# Minibinder mutations against an HTH marR-type domain-containing protein

The target is an HTH marR-type domain-containing protein.

Target sequence: MYQPTVNRELFDALSLVNRKLRAVFDARVKERGLTLSRARALFALTRKDGLNQRELADELDIETPTLVRLLDGMEKQGFIERRVEASDRRAKQIHMTEFGCSVADEILRLADEIRAEVLQGIDAAELAVTQRVVRAIADNVQSLARE

Starting binder sequence: SKEEVFLFVAKFYLLELLSILTGDGGEDEDAMKRLLDAAKSDKSHDEIEEIVKEIAKEMGIPELSEDKIEEFFFFFDALRRFVQRYLRANQ

Here is the predicted structure of the unmutated complex.
């Protein structure tokens, strides 16, 4: 058995799992008027208060035009407000509304439910090994730009 | 090799992008190469959006909703940052 063949099958499986999970999560957040990207923006805002647009773009690892498009949609849905900071007129601060916070909390609970459903019935010892391996792969990916 | 590992990881991003466009899975080598070339480039989002619309048409999707375009760029930006950091680090 070729090691390159096993590697291809592994990454094909990881890709498939990711796409299936994305589809499940997307369908469930859509019921609440969200896209996956808007849900991730809400998560970032719950973790870090008072971000301006540049800081949020950096947090989400996206470019400014993408962020502007995303925030326009979120503002129309009533999830956020953009306010000009008196001390820095070049940057607008992004604030979640009460409704936005409520939606973010609901989506966090939904994400936990999906993960629990997906992992149900998997042997704990095998899951622990899988977690170690996936973390190692993630570390290697992180290193690519530095080497 | 570092290039082989880079291309292997980039493939994850590219399959994600195709999944967003098509709504299911599937590999399209030509589409992936065109998206990777776009990620290597300095093309604007407007220019890339036109490339994406052409790719989608060729894959049987004549119109992309605004929500799909939003999702595409959310993930495309991550690919481009990864690709650009790799290219800078390995010049």
């Amino acid at each position: 058995m070729y090691q390159p063949t096993v590697n291809r099958e592994l990454f094909d499986a990881l890709s498939l799992v990711n796409r299936k999970l994305r589809a499940v999560f997307d369908a469930r957040v859509k019921e609440r008027g969200l896209t996956l990207s808007r849900a991730r923006a809400l998560f970032a805002l719950t973790r870090k208060d008072g971000l301006n647009q540049r800081e949020l773009a950096d947090e989400l690892d996206i470019e400014t035009p993408t962020l502007v498009r995303l925030l326009d949609g979120m503002e129309k849905q009533g999830f956020i407000e953009r306010r000009v900071e008196a001390s820095d007129r070049r940057a607008k601060q992004i604030h979640m509304t009460e409704f936005g916070c409520s939606v973010a909390d609901e989506i966090l609970r939904l994400a936990d439910e999906i993960r629990a459903e997906v992992l149900q019935g998997i042997d704990a010892a095998e899951l622990a090994v899988t977690q170690r391996v996936v973390r190692a792969i993630a570390d290697n990916v992180q290193s690519l730009a530095r080497e | 090799s570092k290039e082989e590992v880079f291309l292997f990881v980039a493939k994850f991003y590219l399959l994600e992008l195709l999944s967003i466009l098509t709504g299911d899975g599937g590999e399209d080598e030509d589409a992936m190469k065109r998206l990777l070339d776009a990620a290597k480039s300095d093309k604007s989002h407007d220019e890339i959006e036109e490339i994406v619309k052409e790719i989608a048409k060729e894959m049987g999707i004549p119109e992309l909703s605004e929500d799909k375009i939003e999702e595409f760029f959310f993930f495309f930006d991550a690919l481009r940052r990864f690709v650009q950091r790799y290219l800078r680090a390995n010049q």

All structures and outcomes here are computed predictions, and none has been measured in an experiment.

## The target-facing sides of helices 1 and 4

Candidate 1 makes the mutations D67E/R85Y in the starting binder, which is the first reference. As a result, predicted affinity holds. Both positions lie on helix 4. The longer E67 rests against target T35 as the aspartate does. Binder R85 only grazes target D61 and A145, and Y85 keeps just the light touch on A145, so little appears to be at stake there. The reference is unchanged.

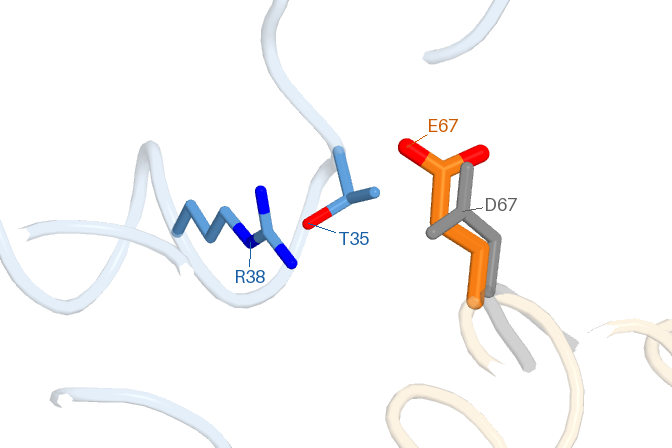
D67E near target T35 and R38, with the old side chain in gray, the new one in orange and target residues in blue. Dashes in these pictures mark polar contacts in a single prediction; the text goes by what most predictions agree on, which may be fewer bonds.

Candidate 2 carries I69R/F74L, also on helix 4. With these installed, the binder is predicted to be far inferior and can no longer be placed reliably on the target. In the reference, binder F74 lies among target S37, R40, L60, I62 and L70, while binder I69 skims target R69. Leucine may underfill the phenylalanine's site, and the new arginine may repel target R69, but neither effect is isolated. Both mutations are dropped.

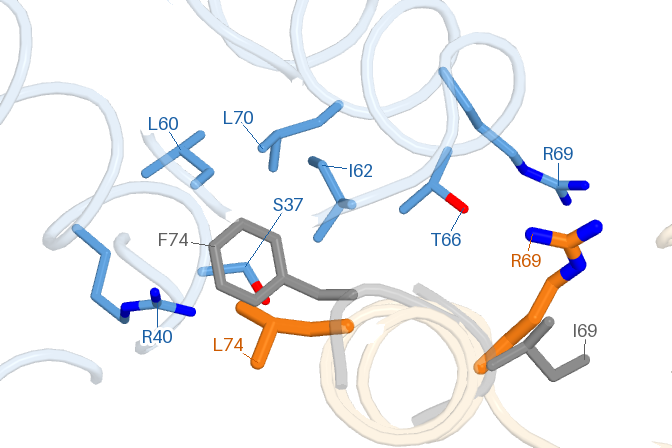
F74L and I69R with target S37, R40, L60, I62, T66, R69 and L70.

Candidate 3 introduces E16D/R81K, which raises predicted binding to the target. On helix 1, D16 keeps the glutamate's hydrogen bond to target N18 and its salt bridge with target R22. On helix 4, K81 keeps the salt bridge with target D61 but gives up the arginine's contacts with target I62. Binder E71 also loses touch with target L36.

No new contact explains the gain. A shorter acid may make the same bonds while sacrificing less flexibility, though the credit cannot be assigned to either mutation. This candidate becomes the reference.

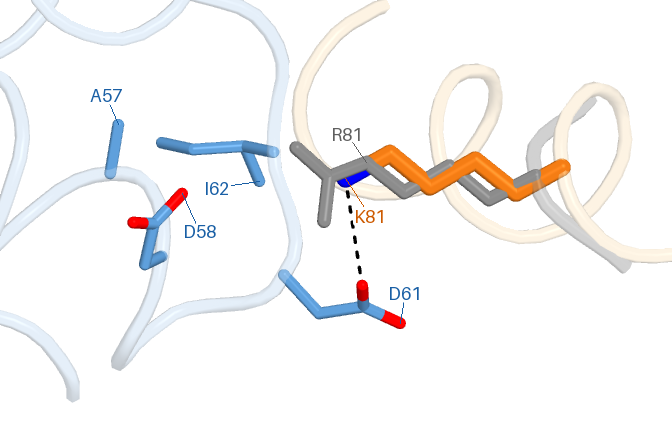
R81K beside target A57, D58, D61 and I62.

Candidate 4 has F74V alone, and as a result predicted affinity decreases. Valine still reaches target S37 and I62, but not R40, L60 or L70. Binder E70 also loses its hydrogen bond to target S37, and binder I20 its contact with target R22. A small branched side chain seems unable to span the largely hydrophobic site that the aromatic ring covers. F74 stays.

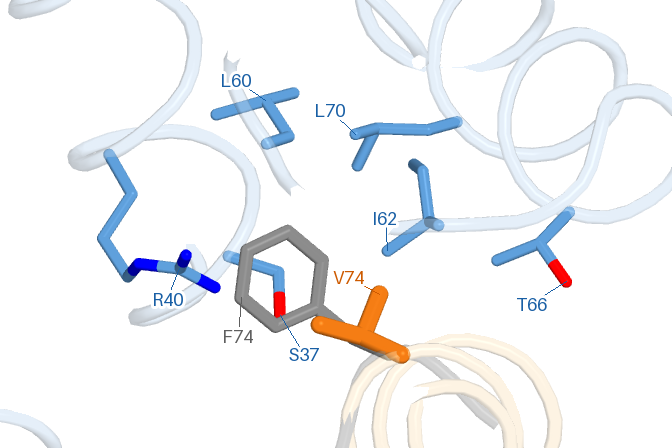
F74V among target S37, R40, L60, I62, T66 and L70.

Candidate 5 is A78P. With it installed, the design is expected to be a superior binder. Alanine and proline both merely brush target D61, and the salt bridge from binder R80 to target E63 disappears, so the contacts do not account for the result. Proline usually strains or bends a helix, and it might here adjust how helix 4 meets the target. The reference now carries E16D/A78P/R81K.

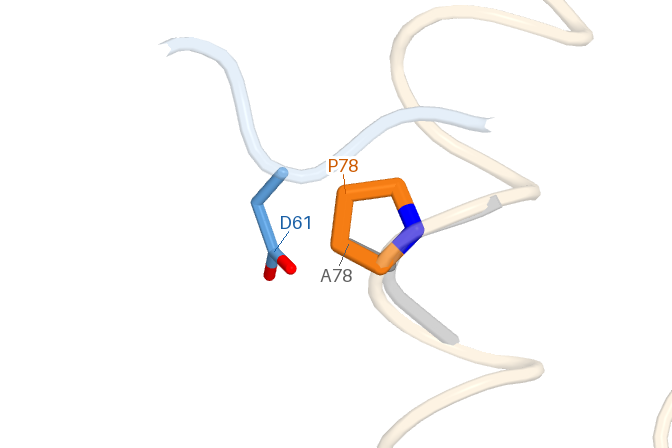
A78P next to target D61.

## Helix 1 and the site around target I62

Candidate 6 introduces S19Q on helix 1, which leaves predicted binding intact. Binder S19 lies against target R19 and hydrogen-bonds to target R22. Glutamine keeps the first contact and loses the second, suggesting that this hydrogen bond adds little or that the larger side chain makes up for it. The reference keeps serine.

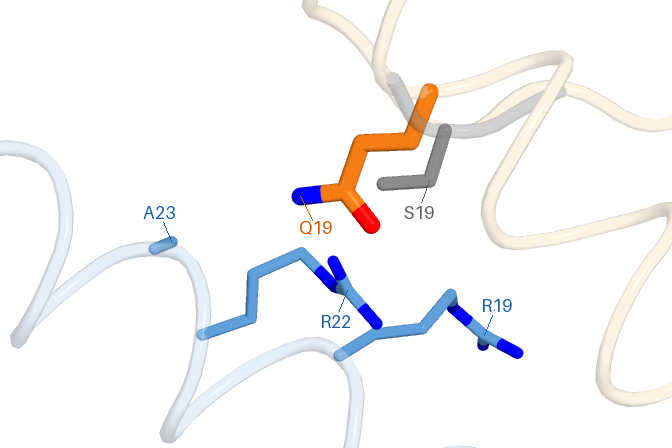
S19Q with target R19, R22 and A23.

Candidate 7 combines K68R/F74V, and modelled affinity falls as a result. Binder position 68, on helix 4, makes no lasting contact with the target as either lysine or arginine. V74 touches target S37, I62 and T66, but again misses R40, L60 and L70. Among several shifts elsewhere, the bond from binder E70 to target S37 is lost once more. Since F74V is unfavorable alone, it is the likely cause here. Neither mutation is kept.

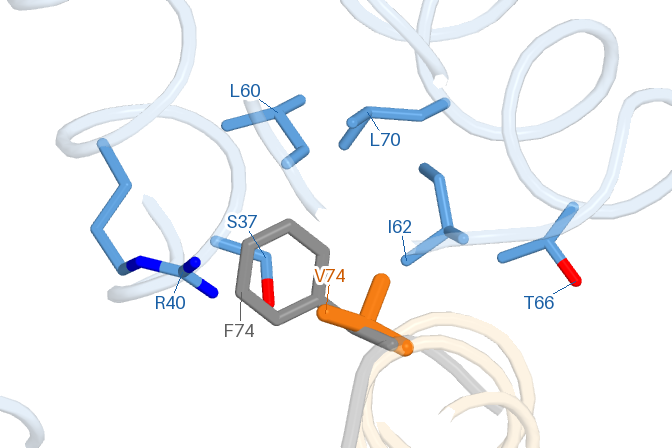
F74V in candidate 7, with target S37, R40, L60, I62, T66 and L70.

Candidate 8 carries F12M/F74V. With this pair installed, the binder is predicted to be inferior. On helix 1, F12 lies across target L14, S15 and N18, whereas methionine makes only glancing contact with L14 and S15. V74 shows the same reduced footprint as in candidate 7. The valine could explain the decline by itself, so the cost of methionine remains unknown. The reference stands.

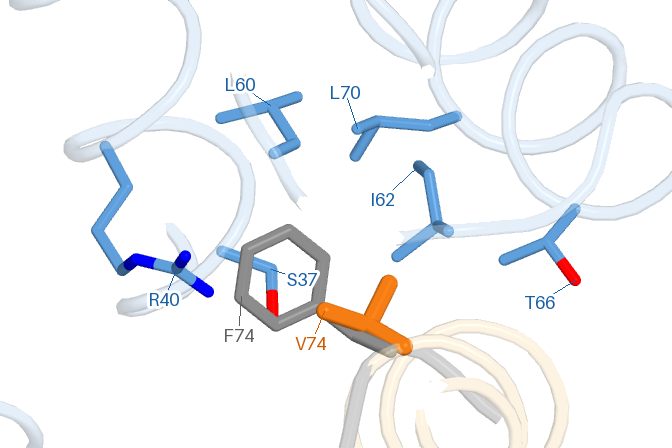
F74V in candidate 8, surrounded by target S37, R40, L60, I62, T66 and L70.

Candidate 9 introduces F12I alone, and binding is expected to remain about the same. Isoleucine trades the ring's contacts with target L14, S15 and N18 for a faint touch on S15. Elsewhere, binder K81 gains a salt bridge with target E63 and binder D77 settles against target T66, which may compensate. The ring at binder position 12 appears more dispensable than the one at 74. The mutation is not carried forward.

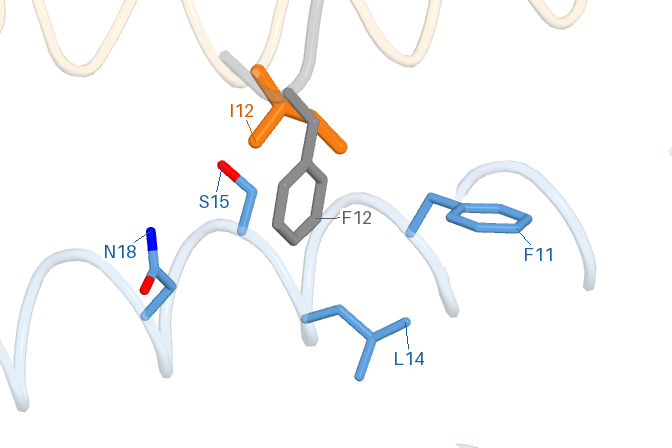
F12I facing target F11, L14, S15 and N18.

## Helix 4 against target T35 to S37 and D61 to T66

Candidate 10 has I20N/D77Y. As a result, predicted affinity drops sharply, and no dependable bound arrangement emerges. In the reference, I20 on helix 1 leans on target R22. D77 on helix 4 fits against target I62 and E63, hydrogen-bonding to the E63 backbone and to target T66. A bulky tyrosine probably cannot reproduce that close polar fit, although the loss of the nonpolar side chain at binder position 20 may contribute. Both are discarded.

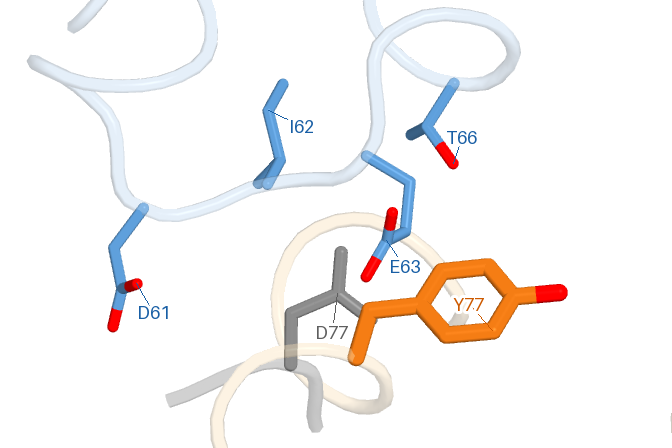
D77Y with target D61, I62, E63 and T66.

Candidate 11 is D77I/P78H. With these installed, the design is modelled as a far poorer binder. I77 still touches target I62 and E63, but its side chain cannot form the aspartate's hydrogen bonds. H78 makes fuller contact with target D61 than proline does, while binder K81 loses a hydrogen bond to the backbone of target I62.

Removing the negative charge beside target E63 might look helpful, yet the hydrogen bonds of binder D77 plausibly outweigh that repulsion. This candidate also removes the favorable proline, so the causes cannot be separated. The reference is retained.

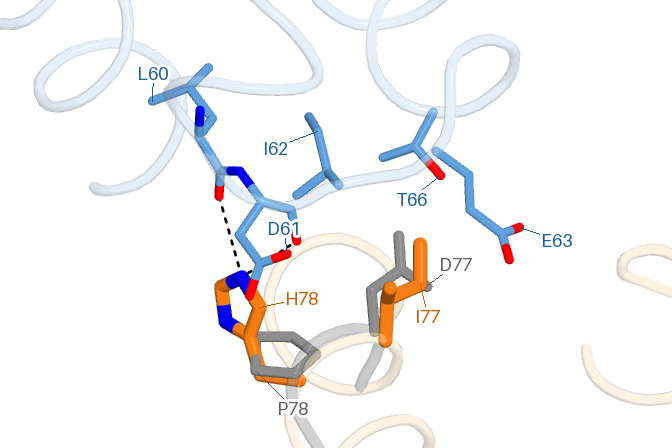
D77I and P78H alongside target L60, D61, I62, E63 and T66.

Candidate 12 introduces E71W/F74L, which greatly lowers predicted binding. Binder E71 hydrogen-bonds to target T35 and S37, including the S37 backbone. Tryptophan abandons these bonds and lies against target R22 and L36 instead. L74 reaches only target S37 and I62, much as valine does. Giving up a polar anchor and the adjacent hydrophobic packing together may explain the size of the loss. Neither mutation is adopted.

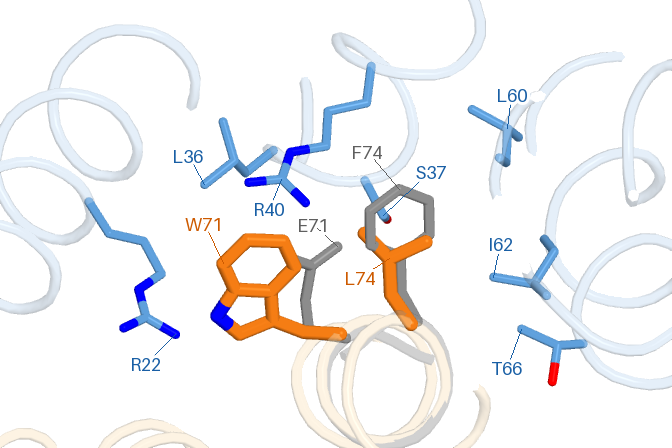
F74L and E71W with target R22, L36, S37, R40, L60 and I62.

Candidate 13 carries F8L/E71N, and as a result predicted affinity increases. On helix 1, L8 contacts target F11 as the phenylalanine does. N71 gives up target T35 but preserves the hydrogen bonds to the side chain and backbone of target S37. Being neutral, it also removes a negative charge close to target D26. Binder E70 gains packing against target R38.

Keeping the bonds to target S37 without the repulsion is a reasonable explanation, though F8L may share the credit. Both mutations join the reference.

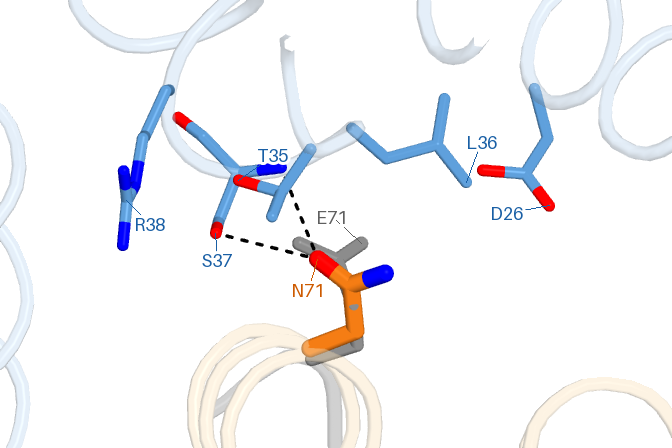
E71N near target D26, T35, L36, S37 and R38.

## The target's C-terminus and the surface around target R22

Candidate 14 has A89S, near the end of helix 4. With it installed, the binder is predicted to be equivalent. Alanine just reaches target E147, and serine lightly touches both L144 and E147 of the target. A small substitution at this edge seems to matter little, and the reference keeps alanine.

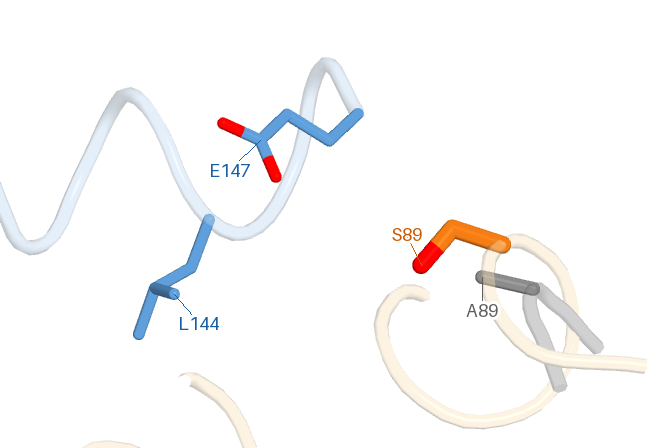
A89S beside target L144 and E147.

Candidate 15 introduces D16F/F75Y, which leaves computed binding about level. F16 loses the aspartate's hydrogen bond to target N18 and salt bridge with target R22, but spreads over target N18, R19 and R22. On helix 4, the contact of F75 with target L36 gives way to marginal contacts of Y75 with target L36 and R40. Binder K81 gains a salt bridge with target E63, and binder Y86 meets target L144. The new contacts may offset the lost ones. The reference does not change.

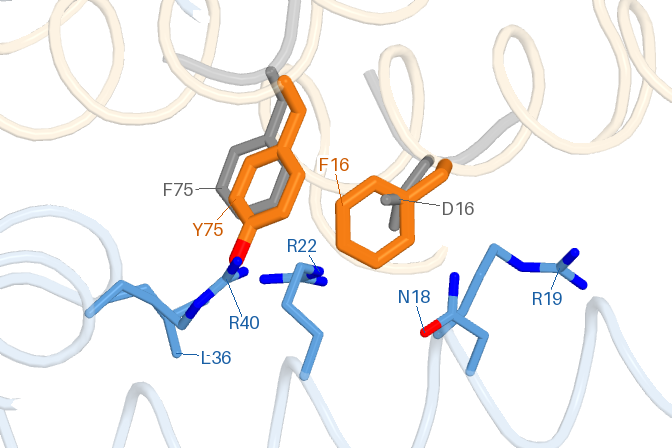
D16F and F75Y with target N18, R19, R22, L36 and R40.

Candidate 16 makes the single mutation I20K, and predicted affinity decreases as a result. Isoleucine offers target R22 a nonpolar surface to rest on, whereas lysine puts a positive charge next to that arginine. The hydrogen bond from binder S19 to target R22 also goes. Because candidate 6 tolerates losing that bond, repulsion and lost packing are the likelier causes. I20 stays.

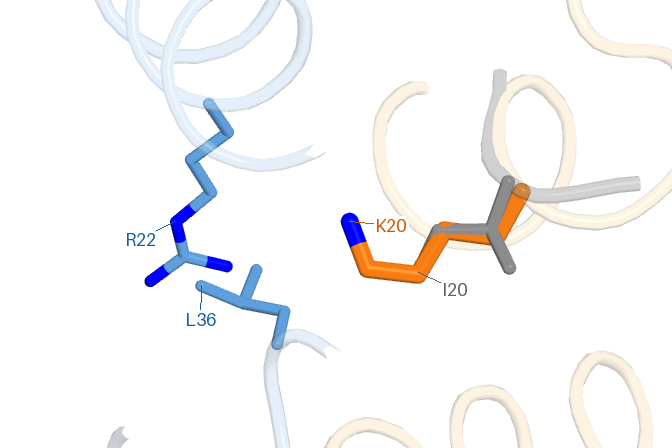
I20K near target R22 and L36.

## Helix 4 near target T35, R38 and R69

Candidate 17 carries I69Q/E70H. With these installed, the design is expected to be an inferior binder. Binder E70 hydrogen-bonds to target T35 and S37, forms a salt bridge with target R38 and lies against target R69 and L70. Histidine retains only the contact with target R69, and Q69 loses the isoleucine's slight touch on that same residue. Binder H45 gains a hydrogen bond to target R69, apparently without making up the difference. The lost glutamate network is the more probable cause, though it is not tested alone. The pair is dropped.

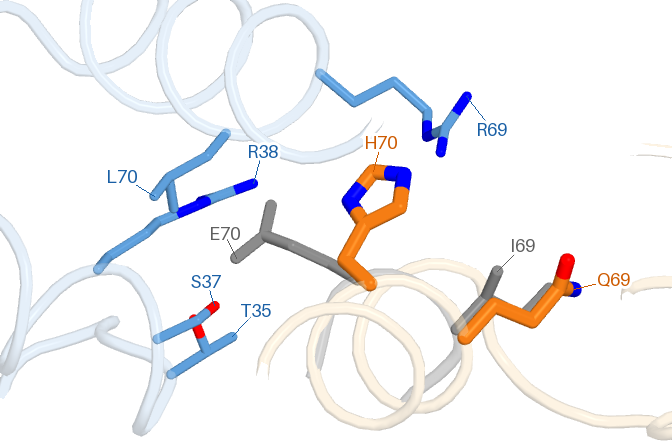
E70H and I69Q with target T35, S37, R38, R69 and L70.

Candidate 18 introduces D67L/R80K, which lowers predicted binding steeply. In the reference, binder D67 rests on target T35 and binder R80 grazes target E63, but neither replacement holds a steady contact. The binder shifts on the target, separating binder S19, E70 and P78 from some of their contacts with target R22, R38 and D61, respectively.

The direct contacts look too modest to explain so large a loss. Since glutamate is tolerated at binder position 67, an acid there may help position helix 4, but a role for R80K is not excluded. Neither is kept.

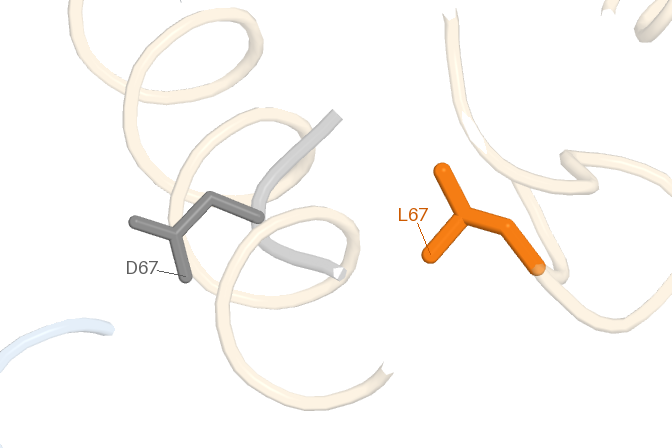
D67L with the old binder laid onto the new pose, and no target residue close enough to be drawn.

## The whole interface

The best design overall is candidate 13, which carries F8L/E16D/E71N/A78P/R81K. It is predicted to bind far better than the starting binder, and its interface is modelled with confidence.

Final binder sequence: SKEEVFLLVAKFYLLDLLSILTGDGGEDEDAMKRLLDAAKSDKSHDEIEEIVKEIAKEMGIPELSEDKIENFFFFFDPLRKFVQRYLRANQ

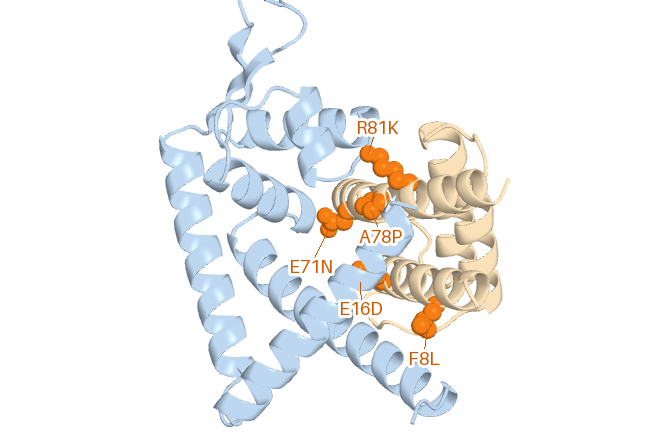
The whole final complex, with the target in pale blue, the binder in pale orange and the side chains that differ from the start as orange spheres.

The predictions favor a binder anchored through helix 4, with a large aromatic side chain at position 74 filling the site formed by target S37, R40, L60, I62 and L70. Around it they favor well-placed polar groups: glutamate at 70 for target T35, S37 and R38, a neutral hydrogen-bonding residue such as asparagine at 71 for target S37, and aspartate at 77 for target T66 and the E63 backbone. A positive side chain at 81 pairs with target D61. These polar preferences are inferred from paired mutations, whereas proline at 78 is favored on its own, for reasons the contacts leave open.

On helix 1, the predictions favor nonpolar isoleucine at 20 against target R22. Aspartate at 16 suits the same arginine, although an aromatic ring appears able to substitute, and leucine at 8 suffices to cover target F11. Binder positions 12, 19, 85 and 89 each accept a substitution with little predicted effect.

The predictions argue against shrinking binder F74 or placing a positive charge at position 20 beside target R22. With less certainty about the individual mutations, they also disfavor replacing the acid at binder position 70 and putting hydrophobic or bulky side chains at 67, 71 or 77.